# Recognition of ribosomal protein uL23 by a designed nanobody

The target was bacterial large ribosomal subunit protein uL23: MKNMYSVLQGPCLTEKANLQQEMGNKVVFKVHPDANKIEIRKAVESMFKVKVRDVKTVSMPGKQKRVGKHFGRTQDWKKAYVTLAEGEINFVDEL

The starting binder was a nanobody (VHH) of 119 residues: ELQLVESGGGLVQAGGSLTVSCAASGFTLEDANVGWSRQAPGKERELVAAIIFGNWIKYADTVKGRFTISRDNAKNTLYLQMNSLKPEDTAMYYCAKLDYDRGRLIGYWGQGTQVTVSG

Predicted complex (target, then binder):
């Protein structure tokens, strides 16, 4: 699946708006664990109509959880630190 | 091509409940950022609920806890369940397809459905 929603799964940074300013035009996303930097760049540029300067990723293991009488594991995921060449992305945090 | 048709509005007593619906065509709701906005007479349009990134749901503070956005992907229909309605909720309610432009969210709207809350 090459759908942008299969690559970008949501913002990771839900804390203070100041974190984006402190990160110097950086935005953090939860992404699919199989997504590579090229796919992530394309998805961010396409979805938000911005220019990306850099993408860095960190793989994150899934969490253990109970499913009925068995233990299971949530899907592994990847964190993407995306640096914008210009501007910022405004999420809908201040609806 | 792209159409958003709202329905289900009406007159409701304060404290009551109402669900408005939006039939979408020309795009797939599941693949889009979508939401509900409202505009009262003499006021600016405000976004009250949105589904972003397929399943990330945000509400305006003024409706949080009272309104629930949902969609039925098989019917390509978006819903807004409104509970504990107040006279201040009186507005034209618009279904929206939301796109980003240069990092900012912009909306494409239907014709709206009127919700009137009598107190």
């Amino acid at each position: 699946m090459k759908n942008m929603y299969s690559v970008l799964q949501g913002p990771c940074l839900t804390e203070k708006a100041n974190l984006q300013q402190e990160m110097g035009n950086k935005v953090v996303f939860k992404v699919h664990p199989d997504a590579n930097k090229i796919e992530i760049r394309k998805a961010v540029e396409s979805m938000f109509k911005v220019k990306v300067r850099d993408v860095k990723t960190v793989s994150m293991p899934g969490k253990q959880k109970r499913v009925g009488k068995h233990f299971g594991r949530t899907q592994d995921w990847k964190k993407a630190y995306v640096t914008l060449a210009e501007g910022e992305i405004n999420f809908v945090d201040e609806l | 091509e792209l159409q958003l048709v709202e329905s289900g509005g009406g007159l409701v007593q304060a404290g009551g409940s109402l669900t408005v619906s939006c039939a979408a065509s020309g795009f797939t709701l599941e693949d889009a950022n979508v939401g509900w906005s409202r505009q009262a007479p003499g006021k600016e349009r405000e976004l009250v609920a949105a589904i972003i990134f397929g399943n990330w749901i945000k509400y305006a503070d003024t409706v949080k806890g009272r309104f629930t956005i949902s969609r039925d992907n098989a019917k390509n229909t978006l819903y807004l369940q409104m509970n504990s309605l107040k006279p201040e909720d009186t507005a034209m309610y618009y279904c929206a397809k939301l796109d980003y432009d240069r990092g900012r969210l912009i909306g494409y709207w239907g014709q709206g459905t009127q919700v009137t809350v009598s107190g």

The site on the target combined helical residues (Tyr5, Ser6, Met47, Phe48), strand residues (Gln9 to Pro11, Phe29) and several loops. Much of it was hydrophobic, including Leu8, Phe91 and Leu95, while Lys49, Glu88 and Glu94 supplied charge.

All structures and binding outcomes described here were computed rather than measured. Each variant was made from the running best, initially the starting design. Residues are numbered sequentially along each chain, not by an antibody scheme, and CDR1 to CDR3 are the binder's variable loops.

(1) Arg102Gly removed a long, cationic side chain from CDR3 of the starting design, which had no reliable pose from which to read contacts. With this mutation, the binder likely ranked alongside the running best, and the change was not kept. Gly102 was modelled in a backbone-to-backbone hydrogen bond with target Lys49, an interaction that needs no side chain but brought no evident advantage.

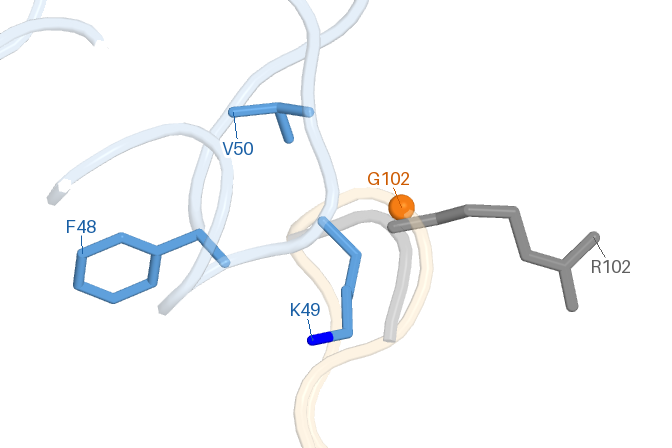
Arg102Gly near target Phe48, Lys49 and Val50, with the old side chain in gray, the new residue in orange and target residues in blue. Throughout, dashed lines are the polar contacts of just the one model drawn; the text follows the consensus of the predictions, so the two can differ.

(2) Lys58His/Arg104Leu replaced basic residues in CDR2 and CDR3, neither with a defined partner. The pair was predicted to leave affinity about the same and was set aside. His58 lay against target Val92, while Leu104 only grazed target Asn90 and Glu94, contacts that were perhaps too peripheral to matter.

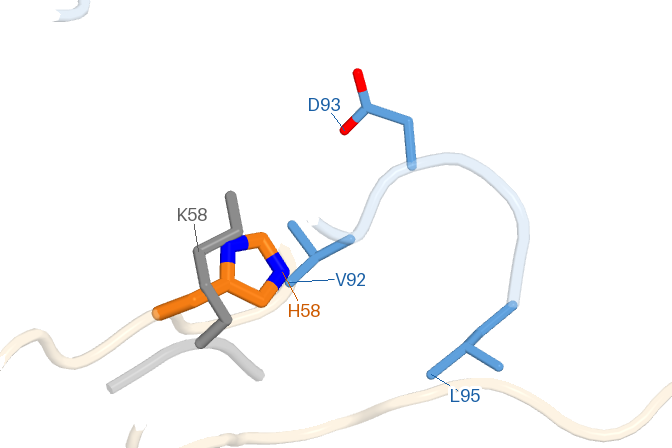
Lys58His with target Val92, Asp93 and Leu95.

(3) Gly103Arg put a large, charged side chain on a CDR3 glycine with no assignable contacts. Engineered into the running best, it loosened predicted binding and was dropped. Neither design could be placed with confidence, so contacts did not explain the decline.

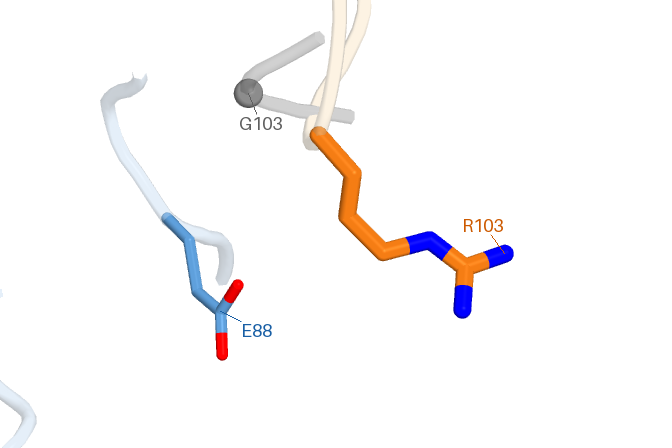
Gly103Arg near target Glu88, with the old binder laid onto the new pose.

(4) Ile52Arg/Gly54Lys introduced positive charges at two CDR2 positions that had no established partners. With these mutations, the binder likely ranked far above the running best, and it took that place. Arg52 formed a salt bridge with target Glu94, and Lys54 rested against target Tyr5. Charge pairing and the packing of lysine's methylene groups on an aromatic ring may together have settled the binder's orientation, though neither mutation was tested alone.

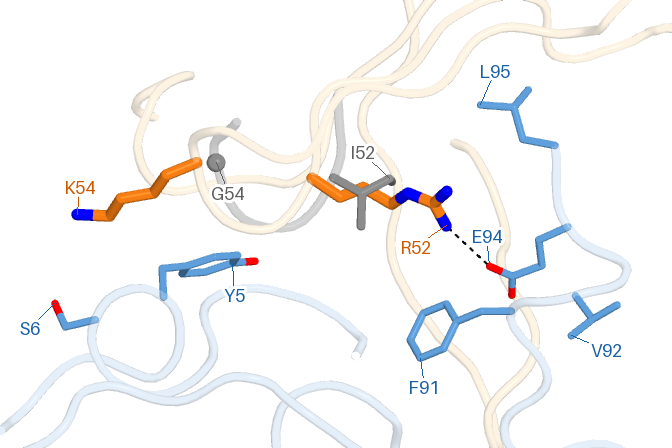
Ile52Arg/Gly54Lys with target Tyr5, Ser6, Phe91, Val92, Glu94 and Leu95.

(5) Asp31Tyr/Arg102Gly changed a CDR1 aspartate that brushed target Asn3 and Tyr5, and an arginine whose backbone hydrogen-bonded to that of target Phe48. The mutations severely compromised predicted affinity and were discarded. No reliable pose remained. Bulk at position 31 or added flexibility at 102 could have been responsible, since the earlier tolerance of Gly102 came in a design with no settled interface to lose.

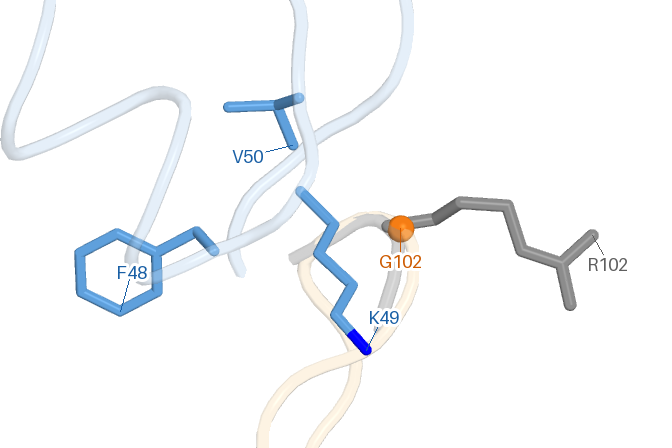
Arg102Gly beside target Phe48, Lys49 and Val50.

(6) Tyr100Val/Arg102Ser shortened two CDR3 residues: the tyrosine lay against target Met47 and Phe48, and the arginine bonded to the Phe48 backbone. Engineered into the running best, the pair greatly loosened modelled binding and was rejected. The binder no longer had a defined position. Loss of aromatic packing was a plausible cause, but this variant could not separate the two changes.

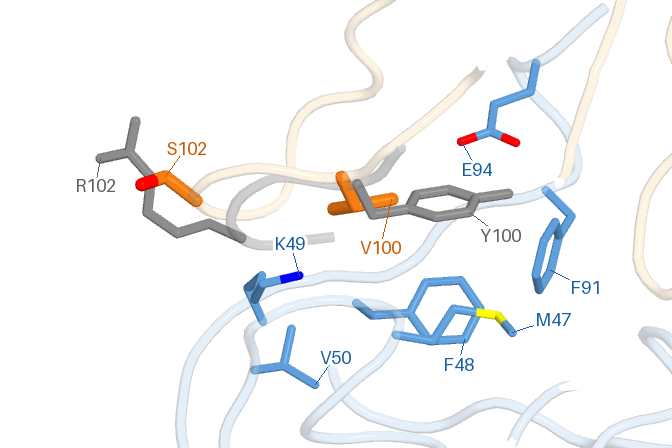
Tyr100Val/Arg102Ser laid onto the earlier design's pose, with target Met47 to Val50, Phe91 and Glu94.

(7) Gly103Asn added a small polar side chain where the binder's main chain hydrogen-bonded to that of target Phe48. With it, the binder likely ranked far below the running best, which was retained. No dependable pose emerged. Taken with Gly103Arg, this suggested that the loop needed either the close approach or the unusual backbone angles that glycine allows.

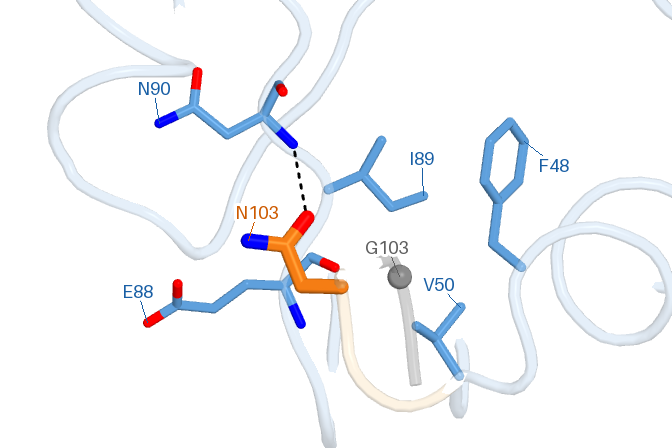
Gly103Asn with target Phe48, Val50 and Glu88 to Asn90.

(8) Asp31Tyr/Tyr100Trp enlarged both the residue that skimmed target Asn3 and Tyr5 and the ring seated on target Met47 and Phe48. The mutations were predicted to compromise affinity heavily and were not adopted. The pose became uncertain, possibly through crowding at either position.

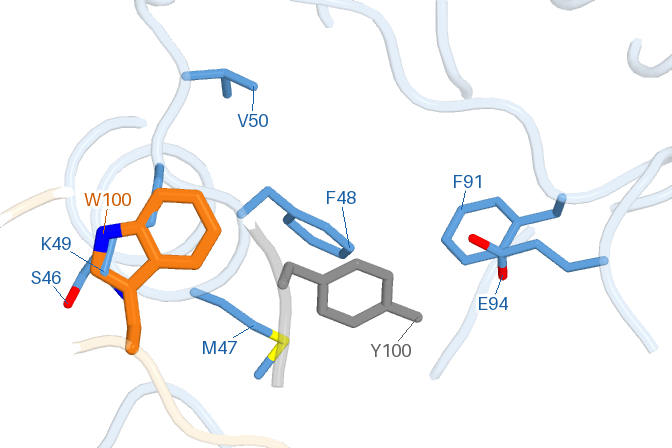
Tyr100Trp laid onto the earlier design's pose, with target Ser46 to Val50, Phe91 and Glu94.

(9) Tyr100Val, this time alone, replaced the ring on target Met47 and Phe48 with a short, branched group. Engineered into the running best, it sharply loosened computed binding and was dropped. The binder could not be placed reliably, so Arg102Ser was not needed for a loss like that in variant 6. Valine, although hydrophobic, probably lacked the reach and flat surface to cover this patch.

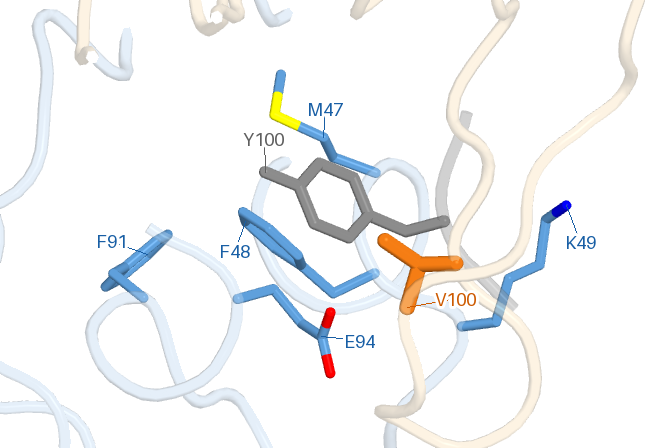
Tyr100Val with target Met47, Phe48, Lys49, Phe91 and Glu94.

(10) Tyr100Asn exchanged the same ring, on target Met47 and Phe48, for a small amide. The resulting binder likely ranked far below the running best and was discarded. It had no settled pose. An amide is costly to strip of water and presumably offered these nonpolar side chains little in return.

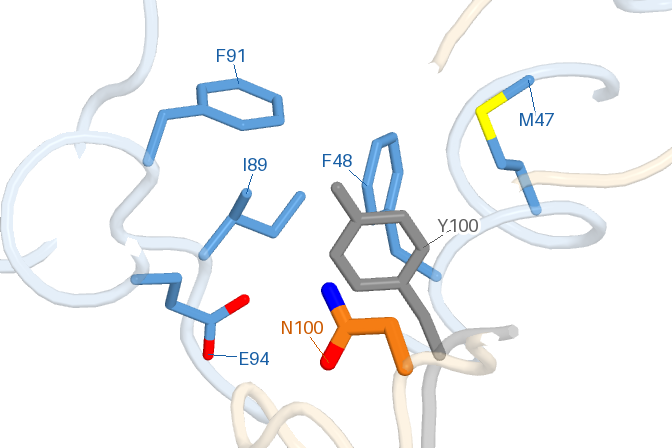
Tyr100Asn with target Met47, Phe48, Ile89, Phe91 and Glu94.

(11) Phe53Met altered a CDR2 residue nestled among target Leu8, Gln9, Gly10, Pro11, Met47, Phe48 and Phe91. The mutation boosted predicted affinity and was carried forward. Met53 kept most of these target neighbors, giving up Pro11 and reaching Phe29. Binder Lys54 shifted its packing from target Tyr5 to Gln9 and gained a main-chain hydrogen bond with target Leu8, while binder Asp31 gained a hydrogen bond to target Asn3. The flexible thioether may have fitted the hydrophobic pocket better than a rigid ring, letting the surrounding loops settle.

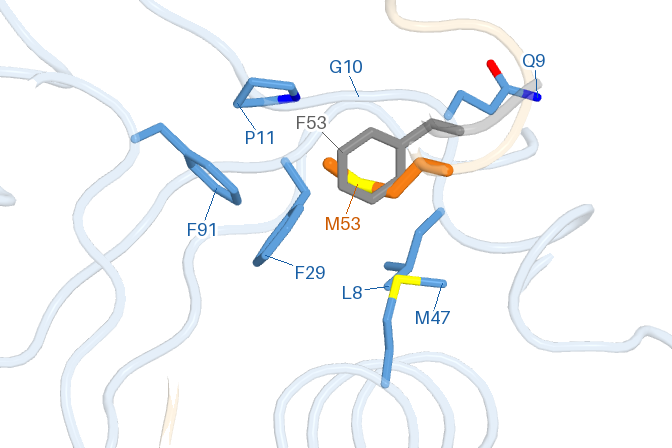
Phe53Met among target Leu8 to Pro11, Phe29, Met47 and Phe91.

(12) Asp31Ser removed the charge from the residue hydrogen-bonded to target Asn3. Engineered into the running best, it was predicted to preserve binding, and Asp31 stayed. Ser31 maintained the hydrogen bond and leaned on target Tyr5, suggesting that a small polar group sufficed here without a negative charge.

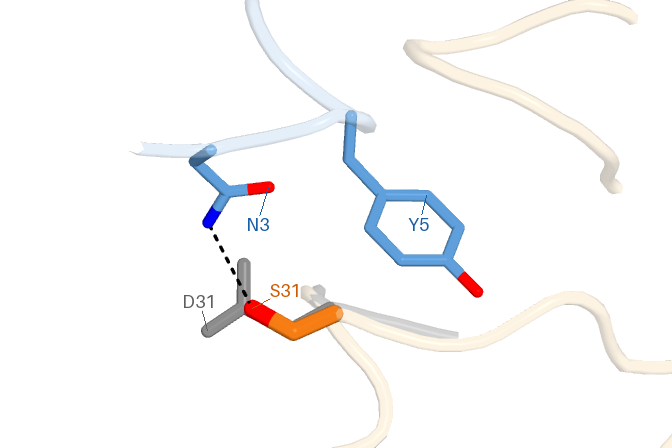
Asp31Ser with target Asn3 and Tyr5.

(13) Ala32Phe/Tyr100Met enlarged a CDR1 alanine in faint contact with target Tyr5 and replaced the ring on target Met47 and Phe48. With both, the binder likely ranked far below the running best, and neither was kept. No trustworthy pose was found. Methionine may have been another poor substitute for Tyr100, but crowding by Phe32 could not be excluded.

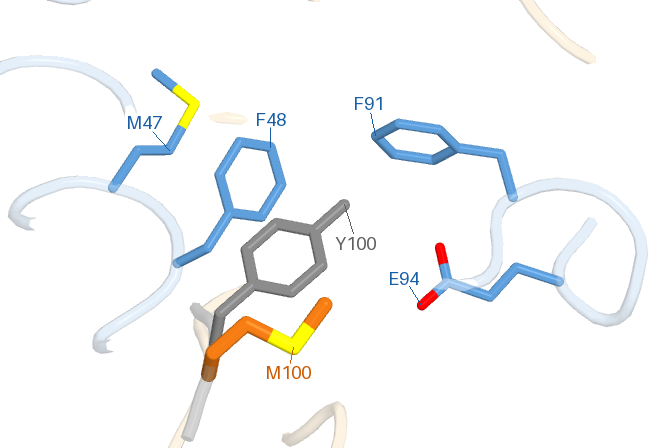
Tyr100Met laid onto the earlier design's pose, with target Met47, Phe48, Phe91 and Glu94.

(14) Asn55Asp/Gly107Gln changed a CDR2 residue that grazed target Gln9 and a CDR3 residue with no persistent target contact. The mutations boosted expected affinity, and both entered the running best. Their own contacts were unchanged and did not explain the gain. Elsewhere, new main-chain hydrogen bonds joined binder Lys54 to target Tyr5 and binder Arg102 to target Glu88, while target Glu94 lost its salt bridge with binder Arg52 and its packing with binder Leu105. The benefit may therefore have been indirect, arising from an adjustment of the loops.

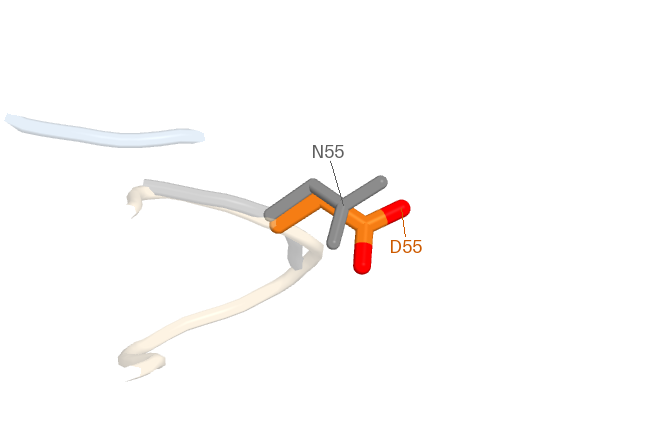
Asn55Asp, with no target residue close enough to be drawn.

(15) Tyr100Trp, now alone, enlarged the ring resting on target Met47 and Phe48. Engineered into the running best, it greatly loosened predicted binding and was rejected. Trp100 kept both contacts, reached target Phe91 and hydrogen-bonded to target Glu94. However, binder Met53 lost contact with target Gln9, and binder Lys54 and Arg102 lost their main-chain bonds to target Tyr5 and Lys49, respectively. The larger indole apparently won local contacts at the expense of the overall fit.

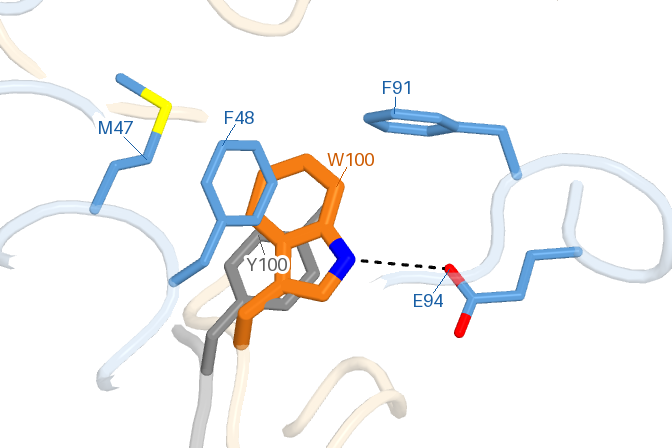
Tyr100Trp with target Met47, Phe48, Phe91 and Glu94.

(16) Arg102Gly/Gly103Leu altered adjacent residues whose backbones bonded to the target's, the arginine at Lys49 and Glu88 and the glycine at Phe48. With this pair, the binder likely ranked far below the running best, which stood. The pose was no longer defined. This fitted a need for glycine at 103, although the change at 102 may have contributed.

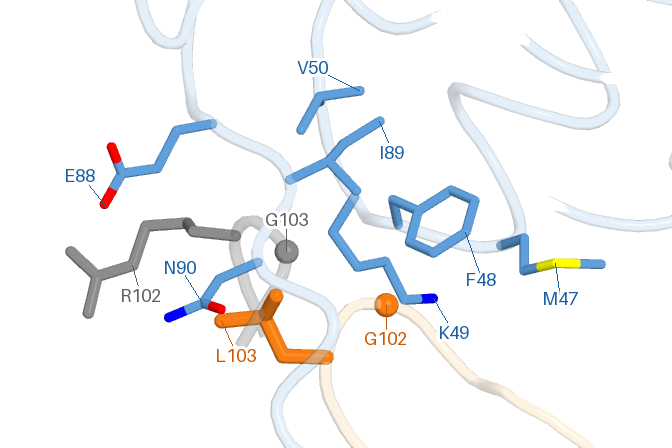
Arg102Gly/Gly103Leu with target Met47 to Val50 and Glu88 to Asn90.

(17) Lys54Met substituted a neutral chain for a lysine that lay against target Gln9 and shared main-chain hydrogen bonds with target Tyr5 and Leu8. The mutation severely compromised modelled affinity and was dropped. No reliable pose survived. Methionine could in principle make the same backbone bonds, so the charged amine probably mattered, though the contacts did not show how.

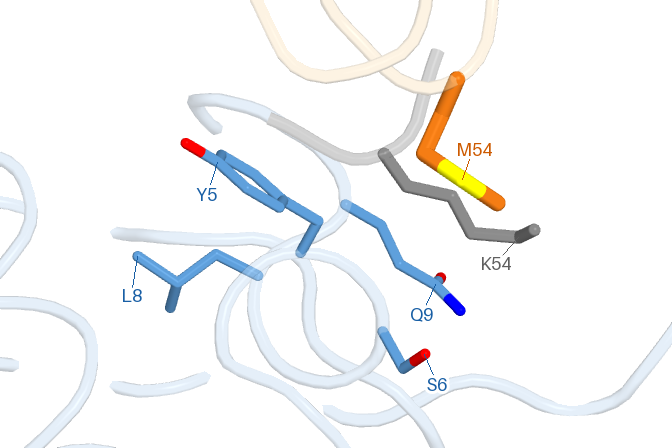
Lys54Met with target Tyr5, Ser6, Leu8 and Gln9.

(18) Tyr100Val/Gly103Met removed the ring on target Met47 and Phe48 and added a side chain to the glycine bonded to the Phe48 backbone. Engineered into the running best, the mutations were predicted to loosen binding greatly and were discarded. The binder's placement was uncertain. Tyr100Val alone had already been very costly, so little could be inferred about Met103.

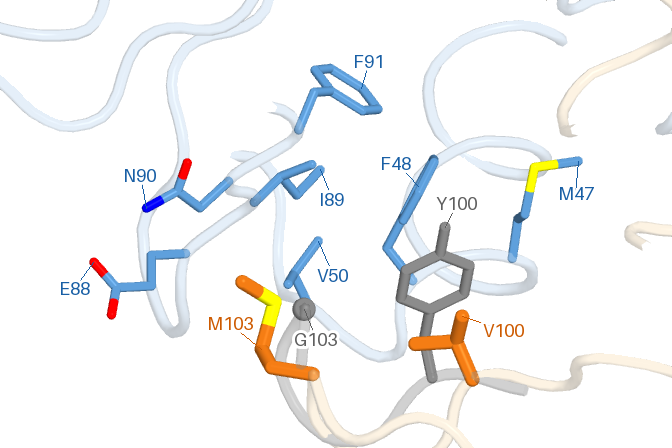
Tyr100Val/Gly103Met with target Met47, Phe48, Val50 and Glu88 to Phe91.

(19) Asn33Leu/Leu105Phe changed a CDR1 residue in light contact with target Tyr5 and Met47 and a CDR3 residue that just reached target Glu94. With these mutations, the binder likely ranked far below the running best, and they were not adopted. No credible pose remained. The faint original contacts explained little, although losing a polar group or adding bulk might have disturbed the loops.

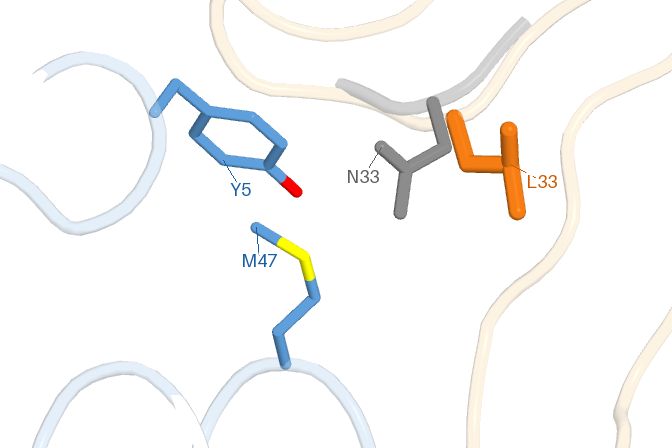
Asn33Leu laid onto the earlier design's pose, with target Tyr5 and Met47.

The best design overall was variant 14, which carried Ile52Arg/Phe53Met/Gly54Lys/Asn55Asp/Gly107Gln. It had a confidently modelled interface and was predicted to bind far better than the starting design.

Its sequence was: ELQLVESGGGLVQAGGSLTVSCAASGFTLEDANVGWSRQAPGKERELVAAIRMKDWIKYADTVKGRFTISRDNAKNTLYLQMNSLKPEDTAMYYCAKLDYDRGRLIQYWGQGTQVTVSG

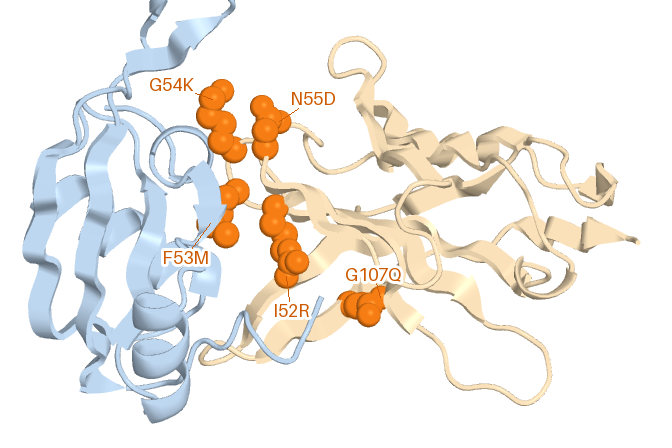
The final complex, with the target in pale blue, the binder in pale orange and side chains that differ from the start as orange spheres.

The predictions favored a binder that covered the hydrophobic surface around target Met47 and Phe48 and secured its edges with main-chain hydrogen bonds. In CDR2, this meant a flexible methionine at 53, reaching target Leu8, Phe29 and Phe91, and a lysine at 54, whose backbone paired with target Tyr5 and Leu8. In CDR3, it meant tyrosine at 100 and glycine at 103, with the backbone of Arg102 bonded to target Lys49 and Glu88. A small polar residue at 31, aspartate or serine, suited target Asn3 and Tyr5.

Around this core, binder Arg52 and Lys58 hydrogen-bonded to the backbone of target Leu95 and Glu94, respectively. Binder Trp56 covered target Gly10, Pro11 and Phe91, and framework Leu47 met target Leu95. None of these binder residues was varied alone, and Asp55 and Gln107 were tested only as a pair.

The predictions disfavored shrinking or enlarging Tyr100, adding a side chain at 103 and replacing Lys54 with neutral methionine. Bulkier or more hydrophobic residues at 31 to 33 and 105 were also suspect, as was replacing Arg102, but these changes fared poorly only in combinations. Added local contacts were not favored when they came with the loss of the flanking backbone bonds.